# Side-chain swaps in a minibinder against a DUF309 domain-containing protein

The target is a DUF309 domain-containing protein from a Planctomycetales bacterium.

Target sequence: MMSNIPVLLPATQMPPYSYVPGKFPHPIRDPKGHSFGTAAEKVMYLDPDKWDYCDTYLRGIDLFNHGYYWESHESWEAVWNAAGREGTVADFIKGLIKLAAASVKAREGSAIGVARHATRGDKLFGKVQAETPNLMGLSLVELREFAQHLASNAEQVVNTSDAPVARLHDYVLVPAKTNATKTV

Starting binder sequence: MSESIRERLERIEERLEKIASYLEDELSMHRTVPPDEDDEEELQEYEELKKQYEIVKEQLEIVRELLKQ

Computed backbone of the complex, before any changes:
């Protein structure tokens, strides 16, 4: 089975490593960090129906799909702020952030942290699923299955490799435009 | 072989700095996206992290003041 992991923003380069606390220089605080001296990413406005024009959202997906879990959560935090911090869209982005946080805990070696964050992500996706089966190109059924898989397989997902990047998951976030976005 | 008080303080400072850095990372993962109000376990976890961080920062201040002498 072979599909390439899609790259939604092919002109954007990945960092030289994904931050794991204790293993690599902090990206911004450490002078040797991969983003030292750069400004924090900012999203001024998010239209959830035009998610495919939100480069920061798409960058979070590319980062997540390629094993850059710390950096993915940072990109999605900017999107979460633009979503207004409350409501269905904010809960959806927060769920994605929890999946990234669970994945960072896996790279730190904490199965307990994986399960806790993944369970919280699943709970958030459940709140979203009560309002809509799909949001911003992703299926809530699939996201919940993935979160539940992480929570149930936390020990198997742990990976404390010293490699600059270690991709943990077979599941790939592939956002899709359908002709039925629709109404709430 | 006895270690001087200054050397002991320097080692304590180093350990506290590492703990503070770890706690900053943990708080960062909750700070911009706070726990849901209906997730009491996450709220308690976050409050405990904040308390631990403040304690470590206070201890660092004390150790750093002693090292200035």
């Amino acid at each position: 089975m072979m599909s390439n992991i899609p790259v939604l923003l092919p002109a954007t380069q990945m960092p030289p490593y994904s931050y794991v606390p204790g293993k690599f220089p902090h990206p911004i605080r450490d002078p040797k960090g991969h983003s030292f001296g750069t400004a924090a990413e900012k999203v001024m406005y998010l239209d959830p129906d035009k998610w495919d024009y939100c480069d920061t959202y798409l960058r979070g997906i590319d980062l997540f799909n390629h094993g850059y879990y710390w950096e993915s959560h940072e990109s999605w935090e900017a999107v979460w702020n633009a979503a207004g911090r409350e409501g269905t869209v904010a809960d959806f982005i927060k769920g994605l952030i929890k999946l990234a946080a669970a994945s960072v805990k896996a790279r730190e070696g904490s199965a307990i942290g994986v399960a806790r964050h993944a369970t919280r992500g699943d709970k958030l996706f459940g709140k979203v699923q009560a309002e809509t089966p799909n949001l911003m190109g992703l299926s809530l059924v699939e996201l919940r299955e993935f979160a539940q898989h992480l929570a149930s397989n936390a020990e198997q997902v742990v990976n404390t490799s010293d490699a600059p990047v270690a991709r943990l998951h077979d599941y790939v976030l592939v956002p899709a435009k359908t002709n039925a976005t629709k109404t709430v | 072989m006895s270690e001087s008080i200054r050397e002991r303080l320097e080692r304590i400072e180093e350990r506290l700095e590492k703990i503070a850095s770890y706690l900053e990372d943990e708080l960062s993962m909750h700070r911009t996206v706070p726990p849901d109000e209906d997730d009491e376990e996450e709220l308690q976890e976050y409050e405990e992290l904040k308390k631990q961080y403040e304690i470590v920062k206070e201890q660092l201040e004390i150790v750093r003041e002693l090292l200035k002498q």

Nothing here has been tested at the bench: all structures and effects on binding are computed predictions.

## 1. Positions 29, 33 and 42

The first variant swaps the binder's M to K at position 29, V to S at position 33 and E to I at position 42. In the starting parent, M29 sits among the target's W70, H73, A101 and V104, V33 meets its E77, W80 and K94, and E42 pairs with its K98 while lying against R120.

Predicted affinity decreases sharply, and the parent stays. No reliable pose emerges; a charge in a largely nonpolar pocket and a lost salt bridge are both plausible causes.

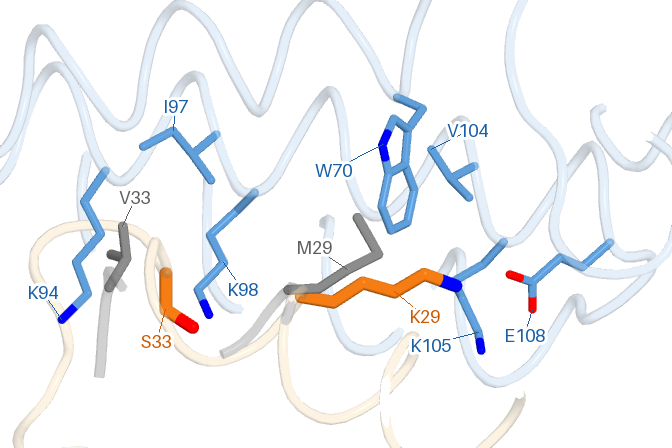
M to K at position 29 and V to S at position 33 are laid onto the parent's pose, old side chains gray, new ones orange and target residues, including W70, K94 and V104, blue. Dashes in these pictures mark polar contacts in a single prediction; the text goes by what most predictions agree on, which may be fewer bonds.

## 2. Position 26

The swap is E to Y at position 26, where the glutamate forms a salt bridge with target K105 but lies near the like-charged E108.

The variant comes out behind in the prediction and is dropped. Its placement is uncertain, but the bridge may be worth more than relief from the repulsion.

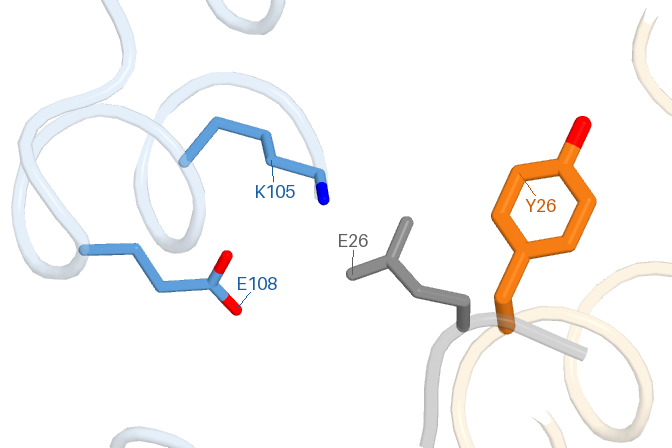
E to Y at position 26 is shown with target K105 and E108.

## 3. Positions 26, 33 and 35

This variant combines E to D at position 26, V to F at position 33 and P to Q at position 35. On the target, E26 pairs with K105, V33 contacts E77, W80 and K94, and P35 grazes K94.

Predicted affinity is about level, so the parent remains. D26 keeps the bridge, F33 rests on target W80 and R85, and Q35 reaches target E86. Binder Y22 and E24 gain contacts while P34 loses its own, so the changes may cancel.

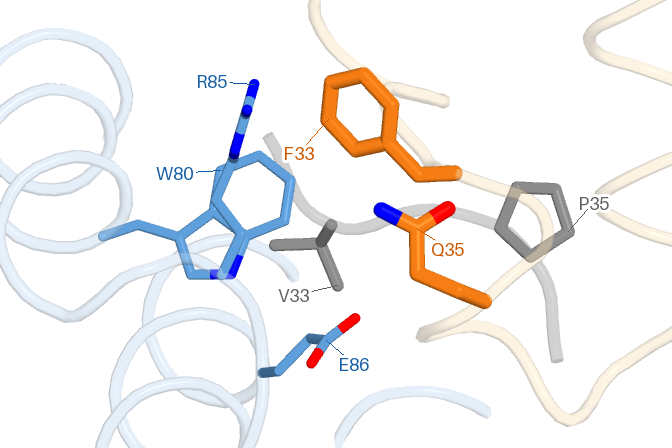
V to F at position 33 and P to Q at position 35 appear with target W80, R85 and E86, the parent laid onto the new pose.

## 4. Position 45

The swap of E to K at position 45 replaces a salt-bridge partner of target R120 on the binder's second helix.

The variant is a far poorer predicted binder and is discarded. It has no dependable pose, but lysine presumably turns attraction to the arginine into repulsion.

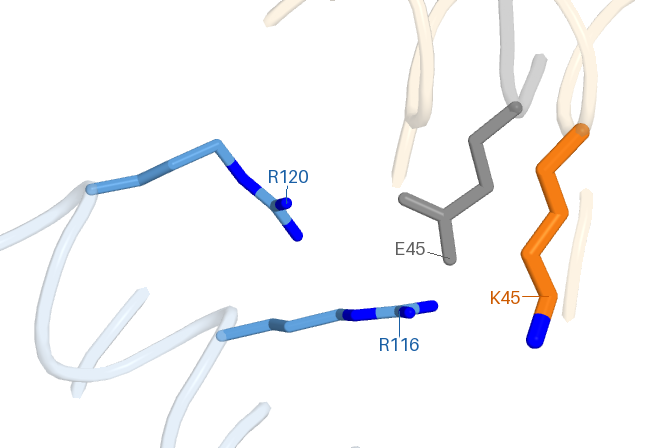
E to K at position 45 is shown with target R116 and R120.

## 5. Positions 39, 42 and 45

The swaps are D to E at position 39, E to R at position 42 and E to L at position 45. The parent's D39 and E45 pair with target R120, and its E42 with target K98.

This variant underperforms heavily in silico and is dropped. Its contacts cannot be assigned, though removing two acids and adding a base probably suits this positive surface poorly.

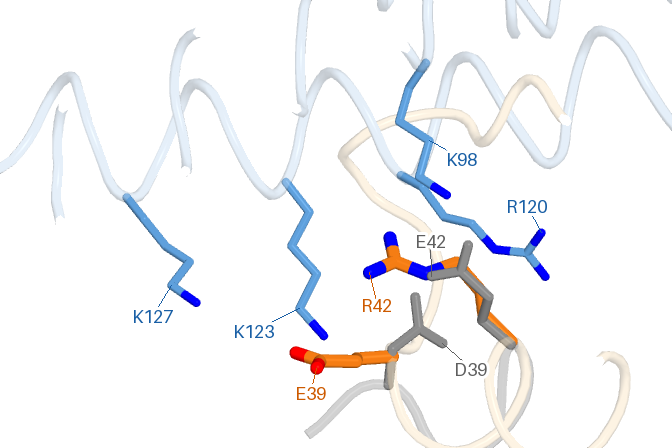
D to E at position 39 and E to R at position 42 are laid onto the parent's pose near target K98 and R120.

## 6. Positions 26, 36 and 42

Here E to D at position 26 joins D to E at position 36 and E to Q at position 42. All three old acids pair with target lysines: E26 with K105, D36 with K94 and K127, and E42 with K98.

Predicted affinity decreases, and the parent stands. No trustworthy pose is available. Only the swap at 42 removes a charge, making it the likeliest cause.

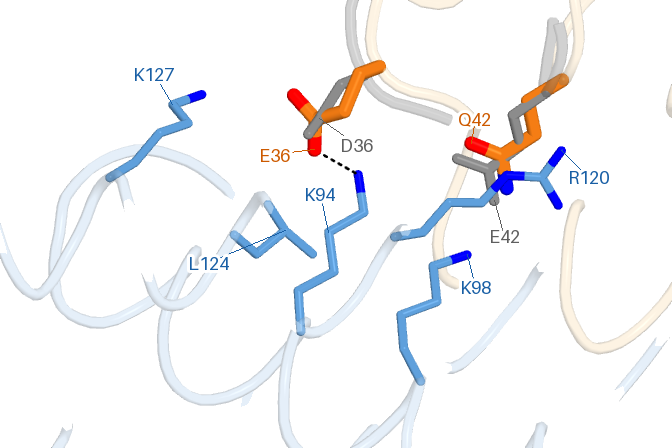
D to E at position 36 and E to Q at position 42 appear with target K94, K98, R120 and K127.

## 7. Positions 24, 25 and 42

The variant carries E to G at position 24, D to N at position 25 and E to R at position 42. Binder E24 and D25 both pair with target R29, and E42 with target K98. D25 also hydrogen-bonds to target Y19 and touches P21 and W70.

It comes out far behind in the prediction and is set aside. The pose is unresolved, but three acids that formed salt bridges are gone, and glycine may loosen the helix.

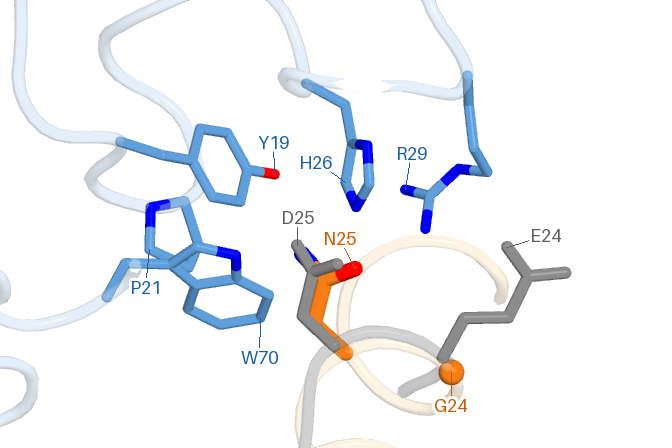
E to G at position 24 and D to N at position 25 are laid onto the parent's pose near target Y19, R29 and W70.

## 8. Positions 24, 33 and 36

The swaps are E to Q at position 24, V to G at position 33 and D to N at position 36. On the target, E24 pairs with R29 and V33 contacts E77, W80 and K94, while the binder loop's D36 bridges K94 and K127 close to the acidic D91.

The variant outperforms in silico and becomes the parent. Q24 holds target R29 through a hydrogen bond, whereas G33 and N36 only skim the surface. Binder S28 gains a hydrogen bond to target H73, and R31 a salt bridge to target E77, as P34 leaves target W80 and K94. The helix end may settle differently, though no single swap can be credited.

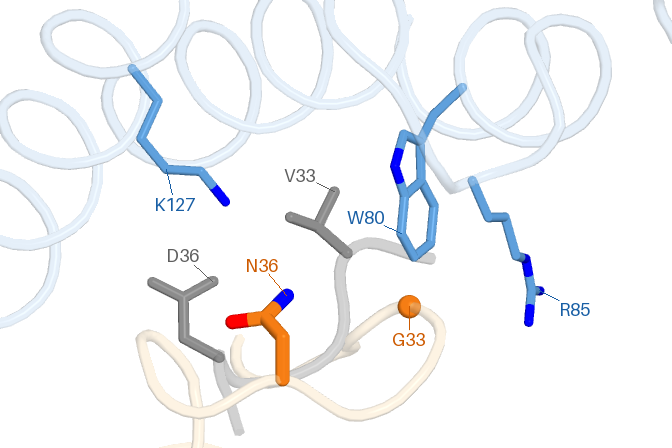
V to G at position 33 and D to N at position 36 appear with target W80, R85 and K127, the old parent laid onto the new pose.

## 9. Positions 31 and 32

This variant swaps R to F at position 31 and T to Y at position 32. R31 pairs with target E77 and leans on W80; T32 only brushes target W80, R85 and K94.

Predicted affinity hardly moves, and neither swap is kept. F31 finds no lasting contact and Y32 remains peripheral, suggesting that the E77 bridge is dispensable.

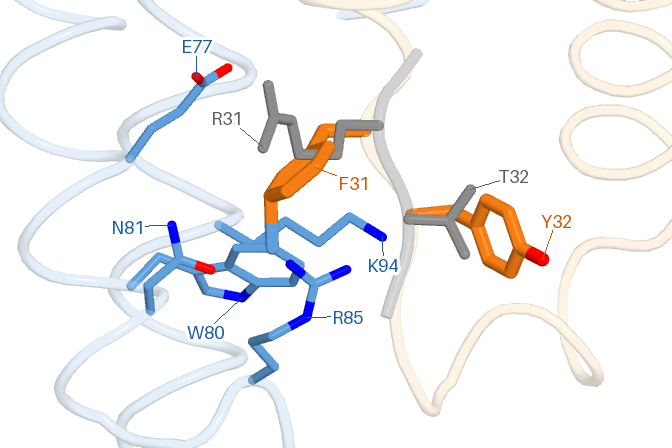
R to F at position 31 and T to Y at position 32 are shown with target E77, W80 and R85.

## 10. Positions 29 and 34

Next come M to L at position 29 and P to A at position 34. M29 lies against target W70, A101 and V104, with a backbone hydrogen bond to K98, and P34 now rests on target R85 and E86.

Predicted affinity increases, and both swaps carry forward. L29 keeps the nonpolar contacts and adds target H73 but lacks the backbone bond; A34 makes only glancing contact. Branched leucine may fit the pocket better, or losing proline may relax the loop.

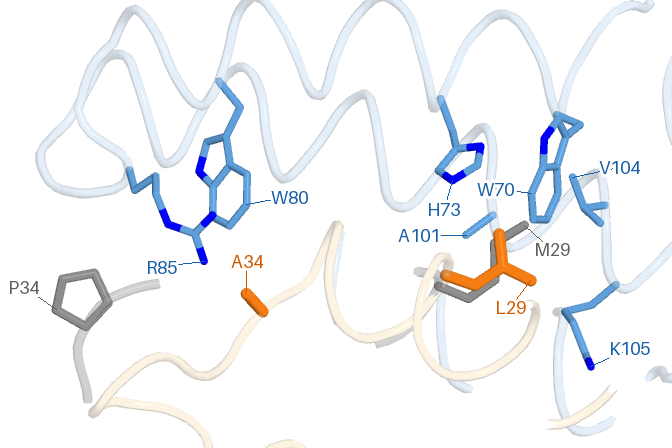
M to L at position 29 and P to A at position 34 appear with target W70, H73, W80 and V104.

## 11. Positions 36, 41 and 45

The swaps are N to Q at position 36, E to Y at position 41 and E to Q at position 45. N36 has no stable partner, E41 grazes target R120, and E45 bridges target R116 and R120.

The variant roughly ties in the prediction and is not adopted. Q36 stays free, while Y41 and Q45 just reach target R116. Position 45 apparently tolerates a neutral amide better than a reversed charge, although the other swaps could mask a cost.

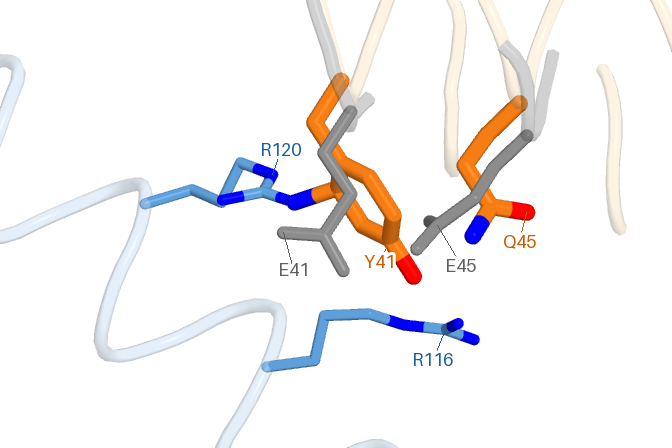
E to Y at position 41 and E to Q at position 45 are shown with target R116 and R120.

## 12. Positions 26 and 42

This variant pairs E to W at position 26 with E to Q at position 42. The old glutamates form salt bridges with target K105 and K98, respectively.

It is a much poorer predicted binder, so the parent stays. W26 scarcely meets K105, and Q42 still lies along target R120 but has no bridge. Losing both ion pairs probably explains the drop.

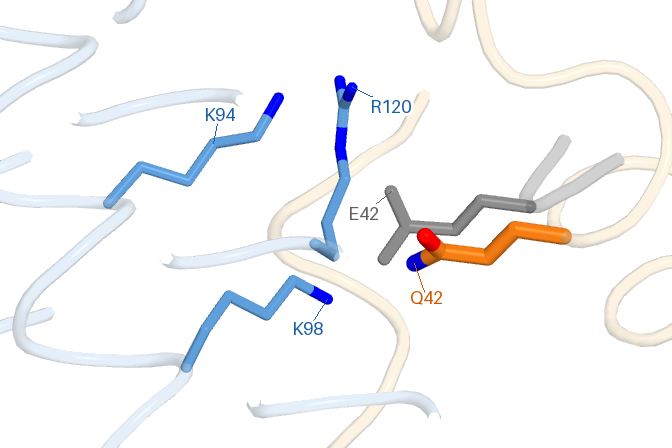
E to Q at position 42 is shown with target K94, K98 and R120.

## 13. Positions 25 and 42

The swaps are D to A at position 25 and E to P at position 42. On the target, D25 engages Y19, P21, R29 and W70, and E42 engages K98 and R120.

Predicted affinity decreases steeply, and the variant is rejected. A25 still touches P21 and W70, and P42 touches R120, but the polar bonds vanish, as does binder D38's bridge to target K127. These losses likely matter, and proline may also distort the second helix.

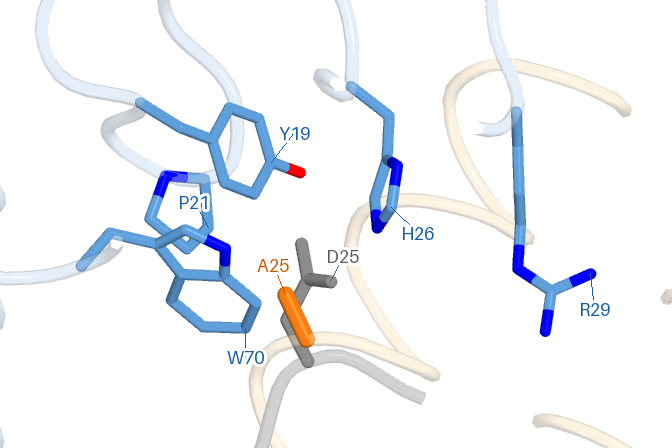
D to A at position 25 is shown with target Y19, P21, R29 and W70.

## 14. Positions 35 and 36

Two loop residues change, P to N at position 35 and N to K at position 36. P35 brushes target K94, and N36 has no consistent contact.

The variant comes out ahead in the prediction and is the new parent. N35 lies against target W80 and hydrogen-bonds to the backbone of R85, while K36 finds no steady partner. The contacts point to N35, but the swaps are not separated.

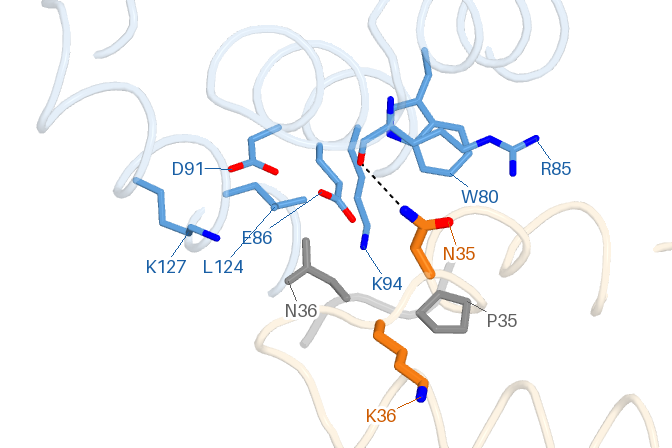
P to N at position 35 and N to K at position 36 appear with target W80, R85, D91 and K94.

## 15. Positions 37, 39 and 42

The variant combines E to A at position 37, D to S at position 39 and E to Y at position 42. E37 sits near the target's like-charged D91, D39 pairs with its R120, and E42 with its K94 and K98.

It underperforms by a wide margin in silico and is dropped. A37 and S39 contact little, and binder T32 loses its packing. Y42 hydrogen-bonds to target K98, H117 and R120, yet these neutral bonds seem not to replace the salt bridges.

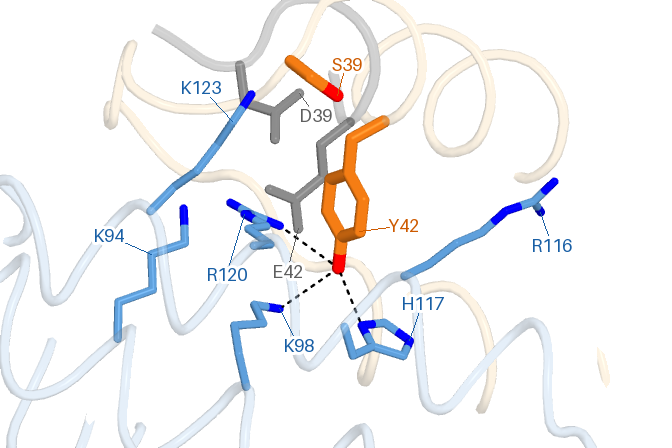
D to S at position 39 and E to Y at position 42 are shown with target K98, H117 and R120.

## 16. Position 32

The single swap is T to A at position 32. In this parent, threonine contacts target W80, K94 and I97, with hydrogen bonds to K94 and K98.

The variant is a better predicted binder and is kept. A32 retains W80 and I97. Binder S28 and L29 gain backbone hydrogen bonds to target H73 and K98, respectively, although N35 loses its contacts. Alanine favors helices and may let this one seat more closely; size alone is an incomplete explanation, since tyrosine is tolerated in variant 9.

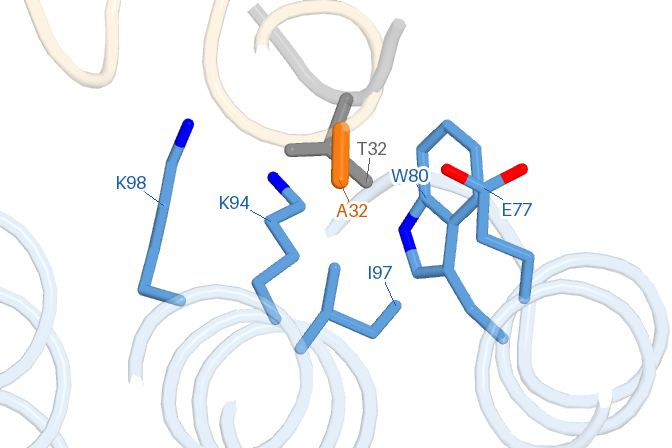
T to A at position 32 is shown with target W80, K94, I97 and K98.

## What the predictions favor

Variant 16 is the best design overall and a far better predicted binder than the start. It carries Q24, L29, A32, G33, A34, N35 and K36, and its interface is modelled with confidence.

Final binder sequence: MSESIRERLERIEERLEKIASYLQDELSLHRAGANKEDDEEELQEYEELKKQYEIVKEQLEIVRELLKQ

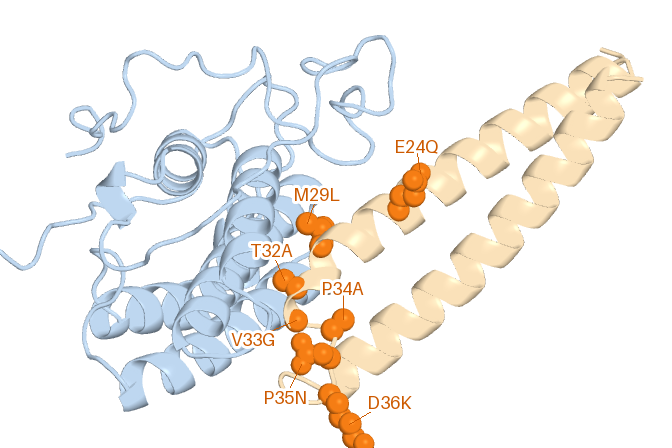
The final complex has the target in pale blue and the binder in pale orange, with side chains that differ from the start as orange spheres.

On the binder's first helix, the predictions favor leucine at 29 among target W70, H73, A101 and V104, and alanine at 32 against target W80 and I97. Polar anchors lie alongside: aspartate at 25 for target Y19 and R29, an acid at 26 for K105, and serine at 28 for H73. An amide suffices at 24. Small or polar residues at 33 to 35 accompany predicted gains, though always in combined swaps.

The loop and second helix are best kept acidic, with binder D38, D39, E41, E42 and E45 facing target K94, K98, R116, R120 and K127. Glutamate at 42 appears especially important: every variant replacing it falls behind in the prediction, although none changes it alone. The predictions argue against a positive charge at 29, 42 or 45, an aromatic ring at 26, and removal of the acid at 25 or 42.